The target is a UspA domain-containing protein, a member of the universal stress protein family. Its site centres on a strand near the C-terminus, flanked by hydrophobic side chains from nearby helices and loops.

Target sequence: MFQHILIPTDGSELSRKAVAGALDFAKTLGARLTAYTCLEEYPYTPFSEIVVETPQAFKERVEAQAHVVLKDVEDAAVSAGIRCDTDMSCFAVPYMGIIDAAERHGCDVIFMASHGRRGLAGLLLGSETQKVLTHTEIPVIVYR

Starting design, a 63-residue minibinder: NIDDDDEDGVIIEIEKDENGKWWLYFLMRKNGKKARIVLVVNSLEELEKYGDEIYDAIEKILQ

Computed backbone of the complex, before any changes:
Amino acid sequence: MFQHILIPTDGSELSRKAVAGALDFAKTLGARLTAYTCLEEYPYTPFSEIVVETPQAFKERVEAQAHVVLKDVEDAAVSAGIRCDTDMSCFAVPYMGIIDAAERHGCDVIFMASHGRRGLAGLLLGSETQKVLTHTEIPVIVYR
Amino acid sequence: NIDDDDEDGVIIEIEKDENGKWWLYFLMRKNGKKARIVLVVNSLEELEKYGDEIYDAIEKILQ
């Protein structure tokens, strides 16, 4: 029986639909959620020495954005009566952050969005979802 | 009527991929609602363990 769902979110419309589905599943299964956002790395560039945005200012901005995204999920979970923890971390590639968060929080399933339609089998996944599947043994639900 | 015949139904497919993972596909339509869920697990044992739970959850969500 699934008890703790990891739901990655980036605030996009697709991820919002996945969050809504994850809340429905959590309610039905009696499970709790951890909502996770992977933070962008600072874009270091050669010869880009003049201050477009400092690493500290970038970090503060992306963290502020992540807090807004995670707050929306947390509020939706409260309204649905679902226990929801939040987490954010910085990784070069999102799938590593997703797996790391699921492991750190003891999630027994990862709930992923699908990037569109492949016919009746519902087949094709985004590259991050495929990478999650090939790098973890945690069960994955893909929602459309 | 035509909508009733077209709207209610369940399609369930099971596949094993080339990496040894098991894919369970649900497409369910009930009461004018629809859900498409894919569960991916690492063995038939996990598929059996979780498959019925996911089916029941989808059915309740569509009620």

At the outset, the binder's third strand paired with the target's strand through backbone hydrogen bonds to Val140, Val142 and Arg144. The binder's helix lay across the target's Phe2, Phe25 and Leu29, while its second strand reached the target's Leu125 and Leu133. All structures and effects on binding described here were computed by a predictive model, not measured.

## Mutant 1: Leu39Phe

Leu39, on the binder's pairing strand, rested against the target's Phe2. With phenylalanine in its place, predicted affinity decreased. The model could not place the binder reliably, so new contacts could not be read, but a rigid ring may be too bulky here.

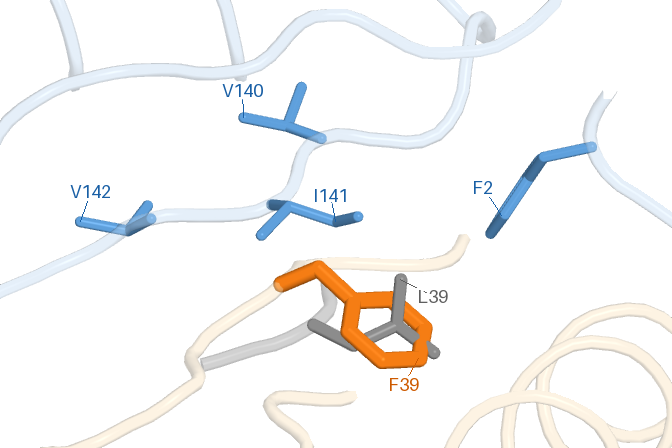
Leu39Phe overlaid on the earlier pose near the target's Phe2, Val140, Ile141 and Val142, with the old side chain gray, the new one orange and target residues blue. In every panel, a dashed line is a polar contact in that particular model; only those that persist from model to model count as bonds in the text.

## Mutant 2: Asn42Gln and Glu53Asp

The binder's Asn42 touched the target's Glu137 and hydrogen-bonded to its backbone. Glu53, in the binder's helix, lay against the target's Met1 and Leu29 and bonded to the backbone of Phe2. Predicted affinity was about the same, and the starting design remained the current lead.

Gln42 still touched Glu137 and Asp53 reached only Met1. Both hydrogen bonds were gone, which suggests that neither was essential in this design.

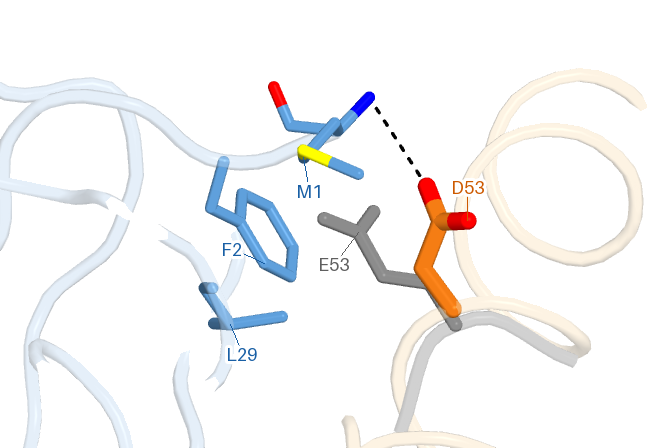
Glu53Asp beside the target's Met1, Phe2 and Leu29.

## Mutant 3: Leu39Phe and Ile61Asp

This mutant replaced both Leu39, the neighbour of the target's Phe2, and Ile61, which leaned on the target's Asp24 and Phe25. The modelled interaction got weaker, with no trustworthy pose. Putting a carboxylate near Asp24 could be unfavourable, but Phe39 alone had already been costly, so the role of Asp61 is unclear.

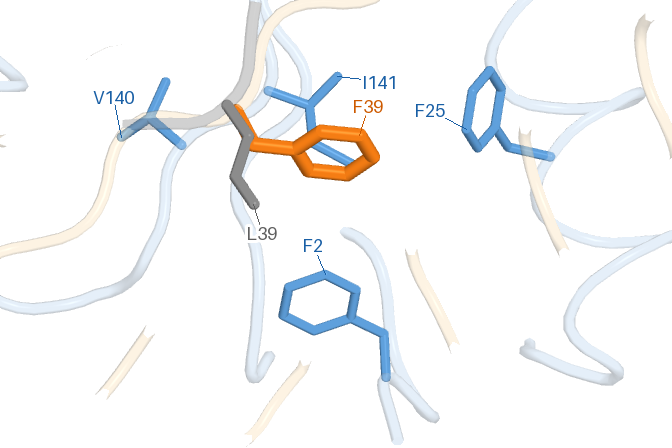
Leu39Phe overlaid on the earlier pose, with the target's Phe2, Phe25, Val140 and Ile141.

## Mutant 4: Val38Thr and Asn42Thr

The binder's Val38 paired through its backbone with the target's Val142, and Asn42 bonded to the target's Glu137. With threonine at both positions, predicted affinity increased, and this became the current lead.

Thr38 kept the pairing, as suits a branched residue that favours strands, while Thr42 touched Glu137 without the hydrogen bond. The binder's Lys21 and Trp23 also lost some packing. These contacts do not explain the gain, and neither change can be credited separately.

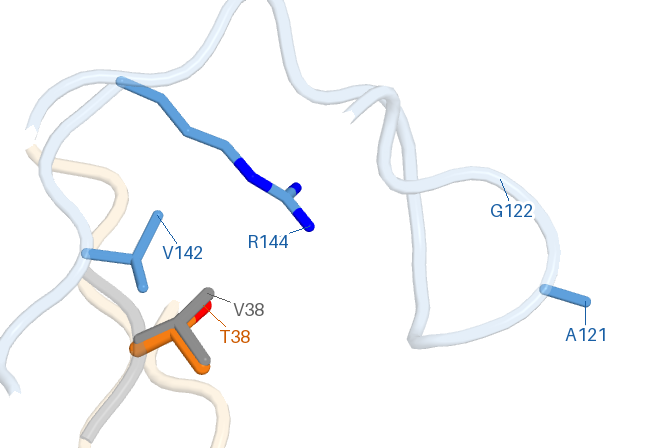
Val38Thr near the target's Ala121, Gly122, Val142 and Arg144.

## Mutant 5: Asp3Glu and Ile37Val

Asp3, in a binder loop, had no lasting contact with the target, whereas Ile37 sat against the target's Phe25 and Tyr143. The modelled interaction got stronger, and both changes were carried forward.

Glu3 likewise made no lasting contact, and Val37 kept both aromatic partners. The binder's Trp23 regained the target's Leu125, and its Tyr25 met the target's Leu123. A smaller residue at 37 may have let the sheet settle differently, though it was not tested alone.

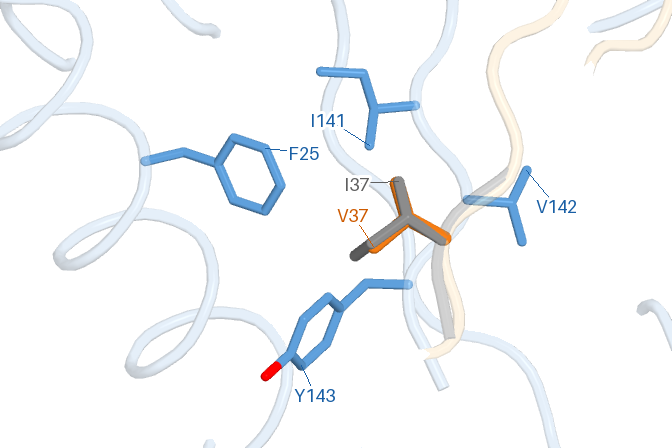
Ile37Val with the target's Phe25, Ile141, Val142 and Tyr143.

## Mutant 6: Glu13Thr and Glu53Ile

In the current lead, Glu13 touched the target's Leu120, and Glu53 bonded to the backbone of the target's Met1 and Phe2. Predicted affinity was lower for this pair of changes.

Thr13 lost Leu120, as did the binder's Ile11. Ile53, whose side chain cannot hydrogen-bond, only grazed Met1 and Leu29 of the target. Losses in either region could account for the drop.

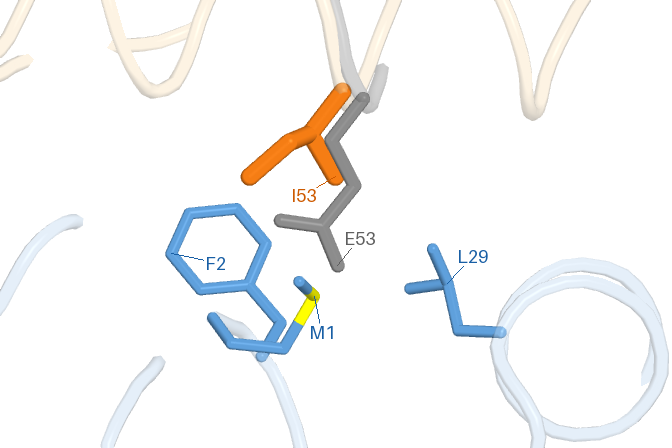
Glu53Ile next to the target's Met1, Phe2 and Leu29.

## Mutant 7: Ala35Met

Ala35, on the binder's pairing strand, made no regular contact with the target. Methionine there raised predicted affinity and gave a new current lead.

Met35 reached the target's Phe25 and Tyr143. Its long, flexible, nonpolar side chain suits aromatic surfaces, and it probably covered an area that alanine was too short to reach.

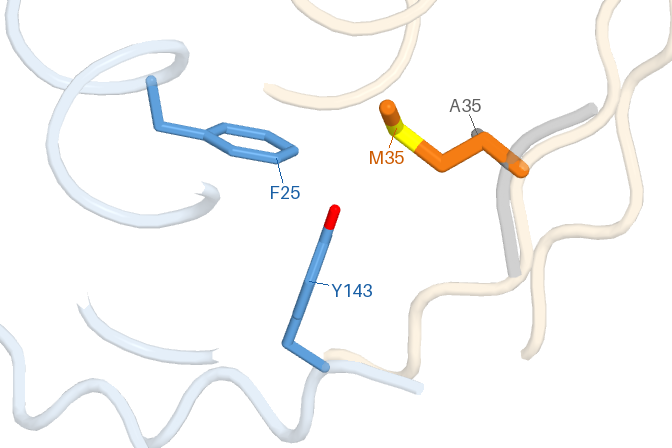
Ala35Met with the target's Phe25 and Tyr143.

## Mutant 8: Ala57Val

The binder's Ala57 faced the target's Phe25, Thr28 and Leu29 from the helix. Valine made the modelled interaction weaker.

Val57 touched the same residues, but the binder's neighbouring Ile58 lost the target's Phe25. The extra bulk may have propped the helix away, and valine is also a poorer helix former than alanine.

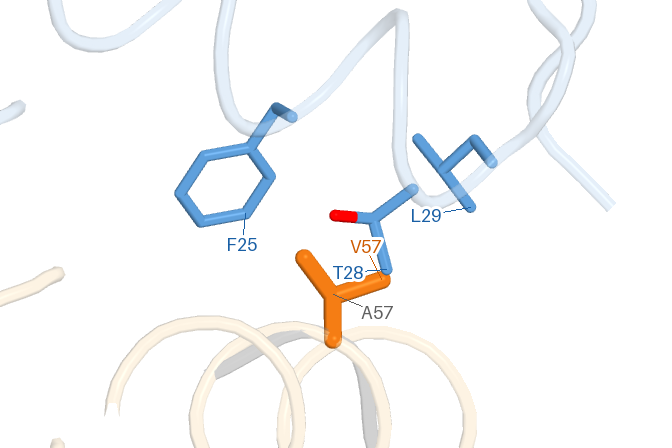
Ala57Val facing the target's Phe25, Thr28 and Leu29.

## Mutant 9: Leu39Tyr and Glu53Phe

The binder's Leu39 and Glu53 both contacted the target's Phe2, with Glu53 also touching Met1 and Leu29. Predicted affinity fell sharply, and the binder's placement became uncertain. Two large rings may have crowded this corner, although their separate effects are unknown.

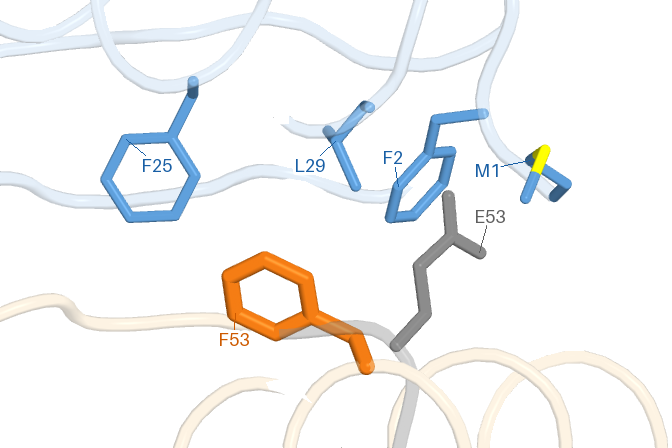
Glu53Phe overlaid on the earlier pose, near the target's Met1, Phe2, Phe25 and Leu29.

## Mutant 10: Val40Ser

The binder's Val40 paired with the backbone of the target's Val140 and pressed its side chain against the target's Leu133. With serine, the modelled interaction got much weaker.

Ser40 kept the backbone pairing but lost Leu133, and the binder's Leu39 slipped off the target's Phe2. Strand pairing apparently needs nonpolar packing to support it here, which a small polar side chain cannot supply.

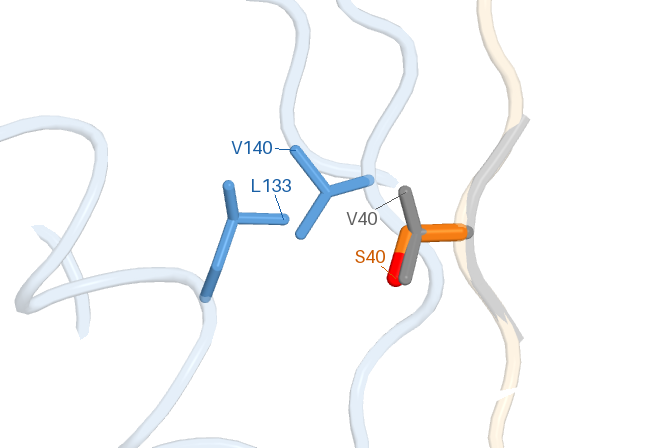
Val40Ser beside the target's Leu133 and Val140.

## Mutant 11: Lys21His

The binder's Lys21 hydrogen-bonded to the backbone of the target's Leu133 and Thr136. Histidine left predicted affinity essentially unchanged, and lysine was retained. His21 bonded only to Leu133, so the link to Thr136 seems dispensable.

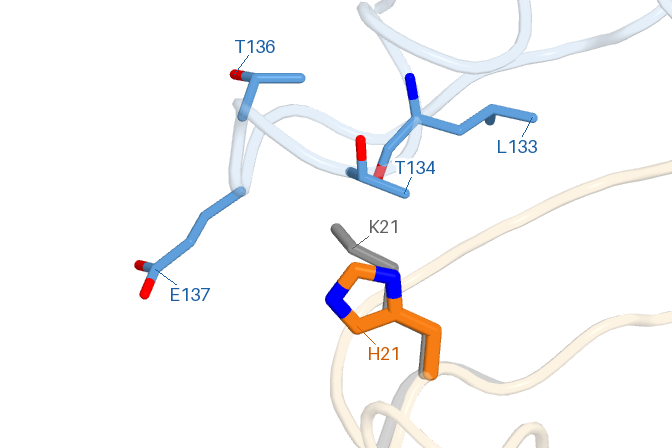
Lys21His near the target's Leu133, Thr134, Thr136 and Glu137.

## Mutant 12: Leu39Pro

Here proline replaced Leu39, the strand residue lying against the target's Phe2. Predicted affinity was far lower, and no dependable pose emerged. Proline lacks a backbone amide hydrogen and fits poorly within strands, so it probably distorted the segment that pairs with the target.

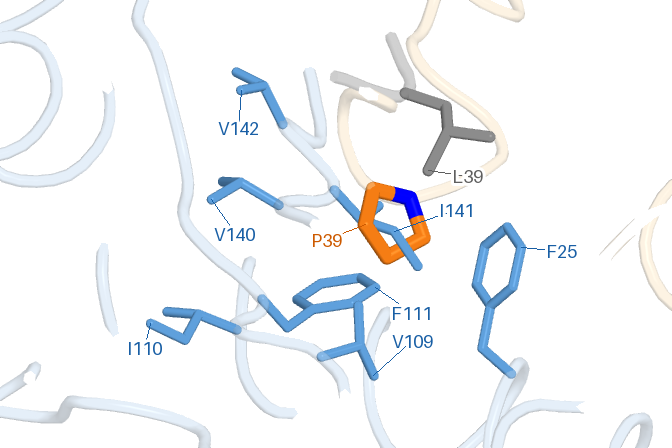
Leu39Pro overlaid on the earlier pose, with target residues including Phe25, Phe111, Val140, Ile141 and Val142.

## Mutant 13: Glu53Gln and Ala57His

The binder's Glu53 bonded to the backbone of the target's Phe2, while Ala57 nestled against the target's Phe25, Thr28 and Leu29. Changing both brought a large decrease in predicted affinity.

Gln53 touched only Met1 of the target. His57 formed hydrogen bonds with Thr28 but lost Phe25. Like the valine result, this is consistent with a tight space at 57, though Gln53 may share responsibility.

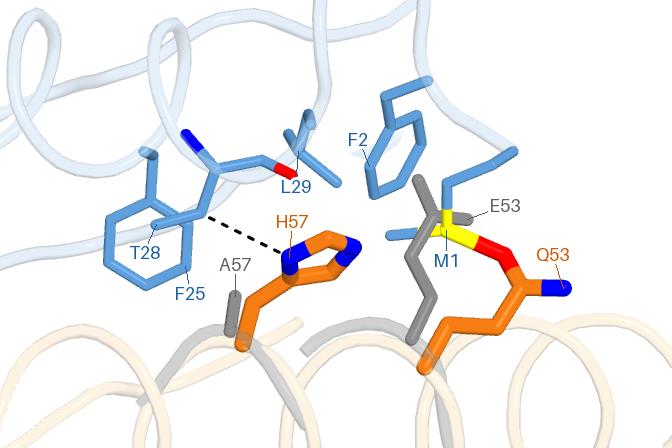
Ala57His and Glu53Gln with the target's Met1, Phe2, Phe25, Thr28 and Leu29.

## Mutant 14: Val40Ile and Glu53Tyr

The binder's Val40 lay on the target's Leu133, and Glu53 spanned the target's Met1, Phe2 and Leu29. The modelled interaction got weaker.

Ile40 kept its predecessor's contacts and added the target's Val142, whereas Tyr53 held on to Met1 alone. That pattern points towards the tyrosine as the cost, but the mutant does not isolate it.

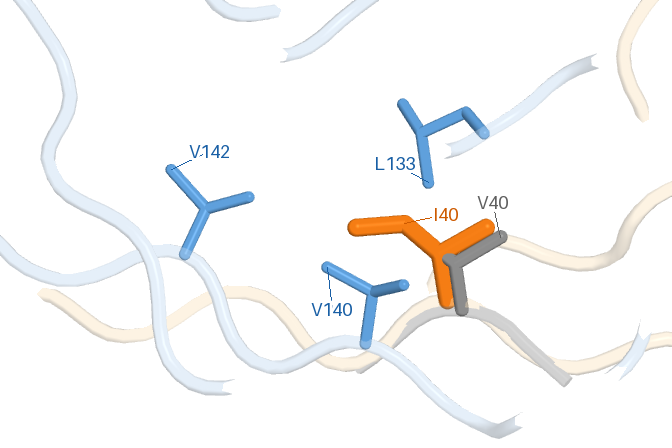
Val40Ile among the target's Leu133, Val140 and Val142.

## Mutant 15: Glu53Lys

This single change reversed the charge of the binder's Glu53, which touched the target's Met1, Phe2 and Leu29. Predicted affinity decreased.

Lys53 kept only Met1 and lost the hydrogen bond to Phe2. Since aspartate had been tolerated without that bond in a double mutant, negative charge near the target's N-terminus may matter more than the bond itself.

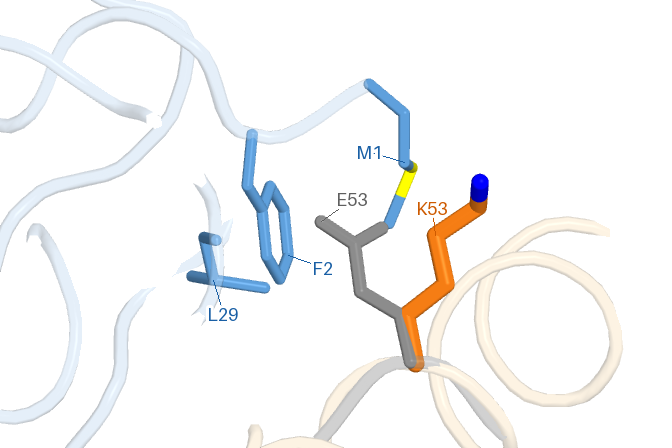
Glu53Lys beside the target's Met1, Phe2 and Leu29.

## Mutant 16: Tyr25Asp

In the current lead, Tyr25 on the binder's second strand no longer had a consistent target partner. Predicted affinity was higher with aspartate, and the change was kept.

Asp25 formed a salt bridge with the target's Arg144 and touched its Leu120, while the binder's Trp23 picked up the target's Leu123. Arg144 also lay close to the binder's Arg36, so the new negative charge may have eased that repulsion.

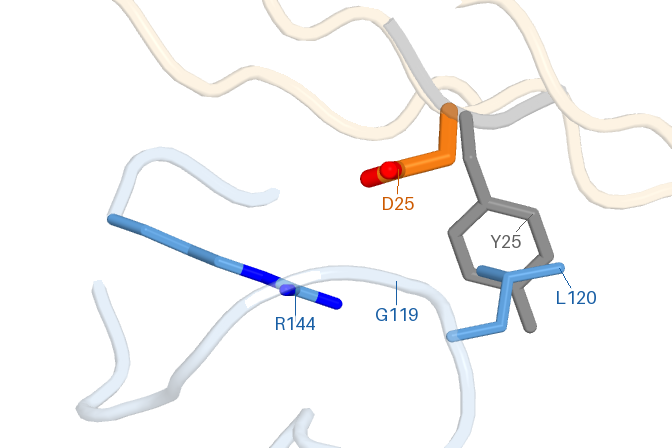
Tyr25Asp with the target's Gly119, Leu120 and Arg144.

## The final design

Mutant 16 was the best design overall, carrying Asp3Glu, Tyr25Asp, Ala35Met, Ile37Val, Val38Thr and Asn42Thr. Its predicted affinity was far higher than the starting design's, and its interface was modelled with confidence.

Final sequence: NIEDDDEDGVIIEIEKDENGKWWLDFLMRKNGKKMRVTLVVTSLEELEKYGDEIYDAIEKILQ

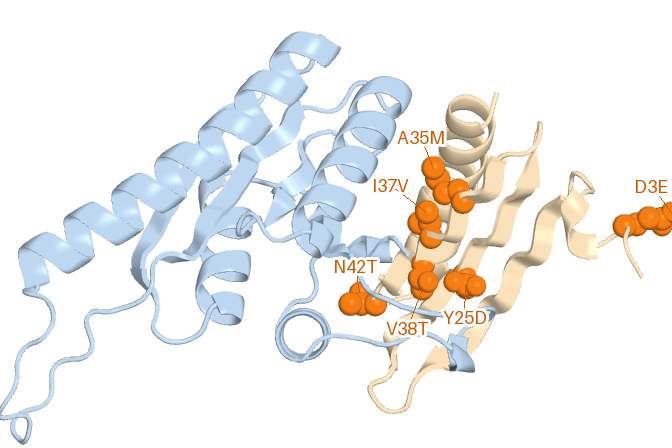
The final complex, with the target pale blue, the binder pale orange and side chains that differ from the start as orange spheres.

## What this target wants

The predictions favour a regular binder strand, paired through positions 36, 38 and 40 with the target's Arg144, Val142 and Val140. Nonpolar side chains support it: methionine at 35 and valine at 37 against the target's Phe25 and Tyr143, leucine at 39 against Phe2, and valine at 40 against Leu133.

On the neighbouring binder strand, they favour aspartate at 25, opposite the target's Arg144. In the helix, they favour a small residue at 57 and an acidic one at 53. The binder's Trp23, Tyr50, Ile54 and Ile58 also covered hydrophobic target surface, but were never varied.

The changes to avoid, as far as the predictions go, are aromatic rings or proline at 39, serine at 40, lysine at 53 and added bulk at 57.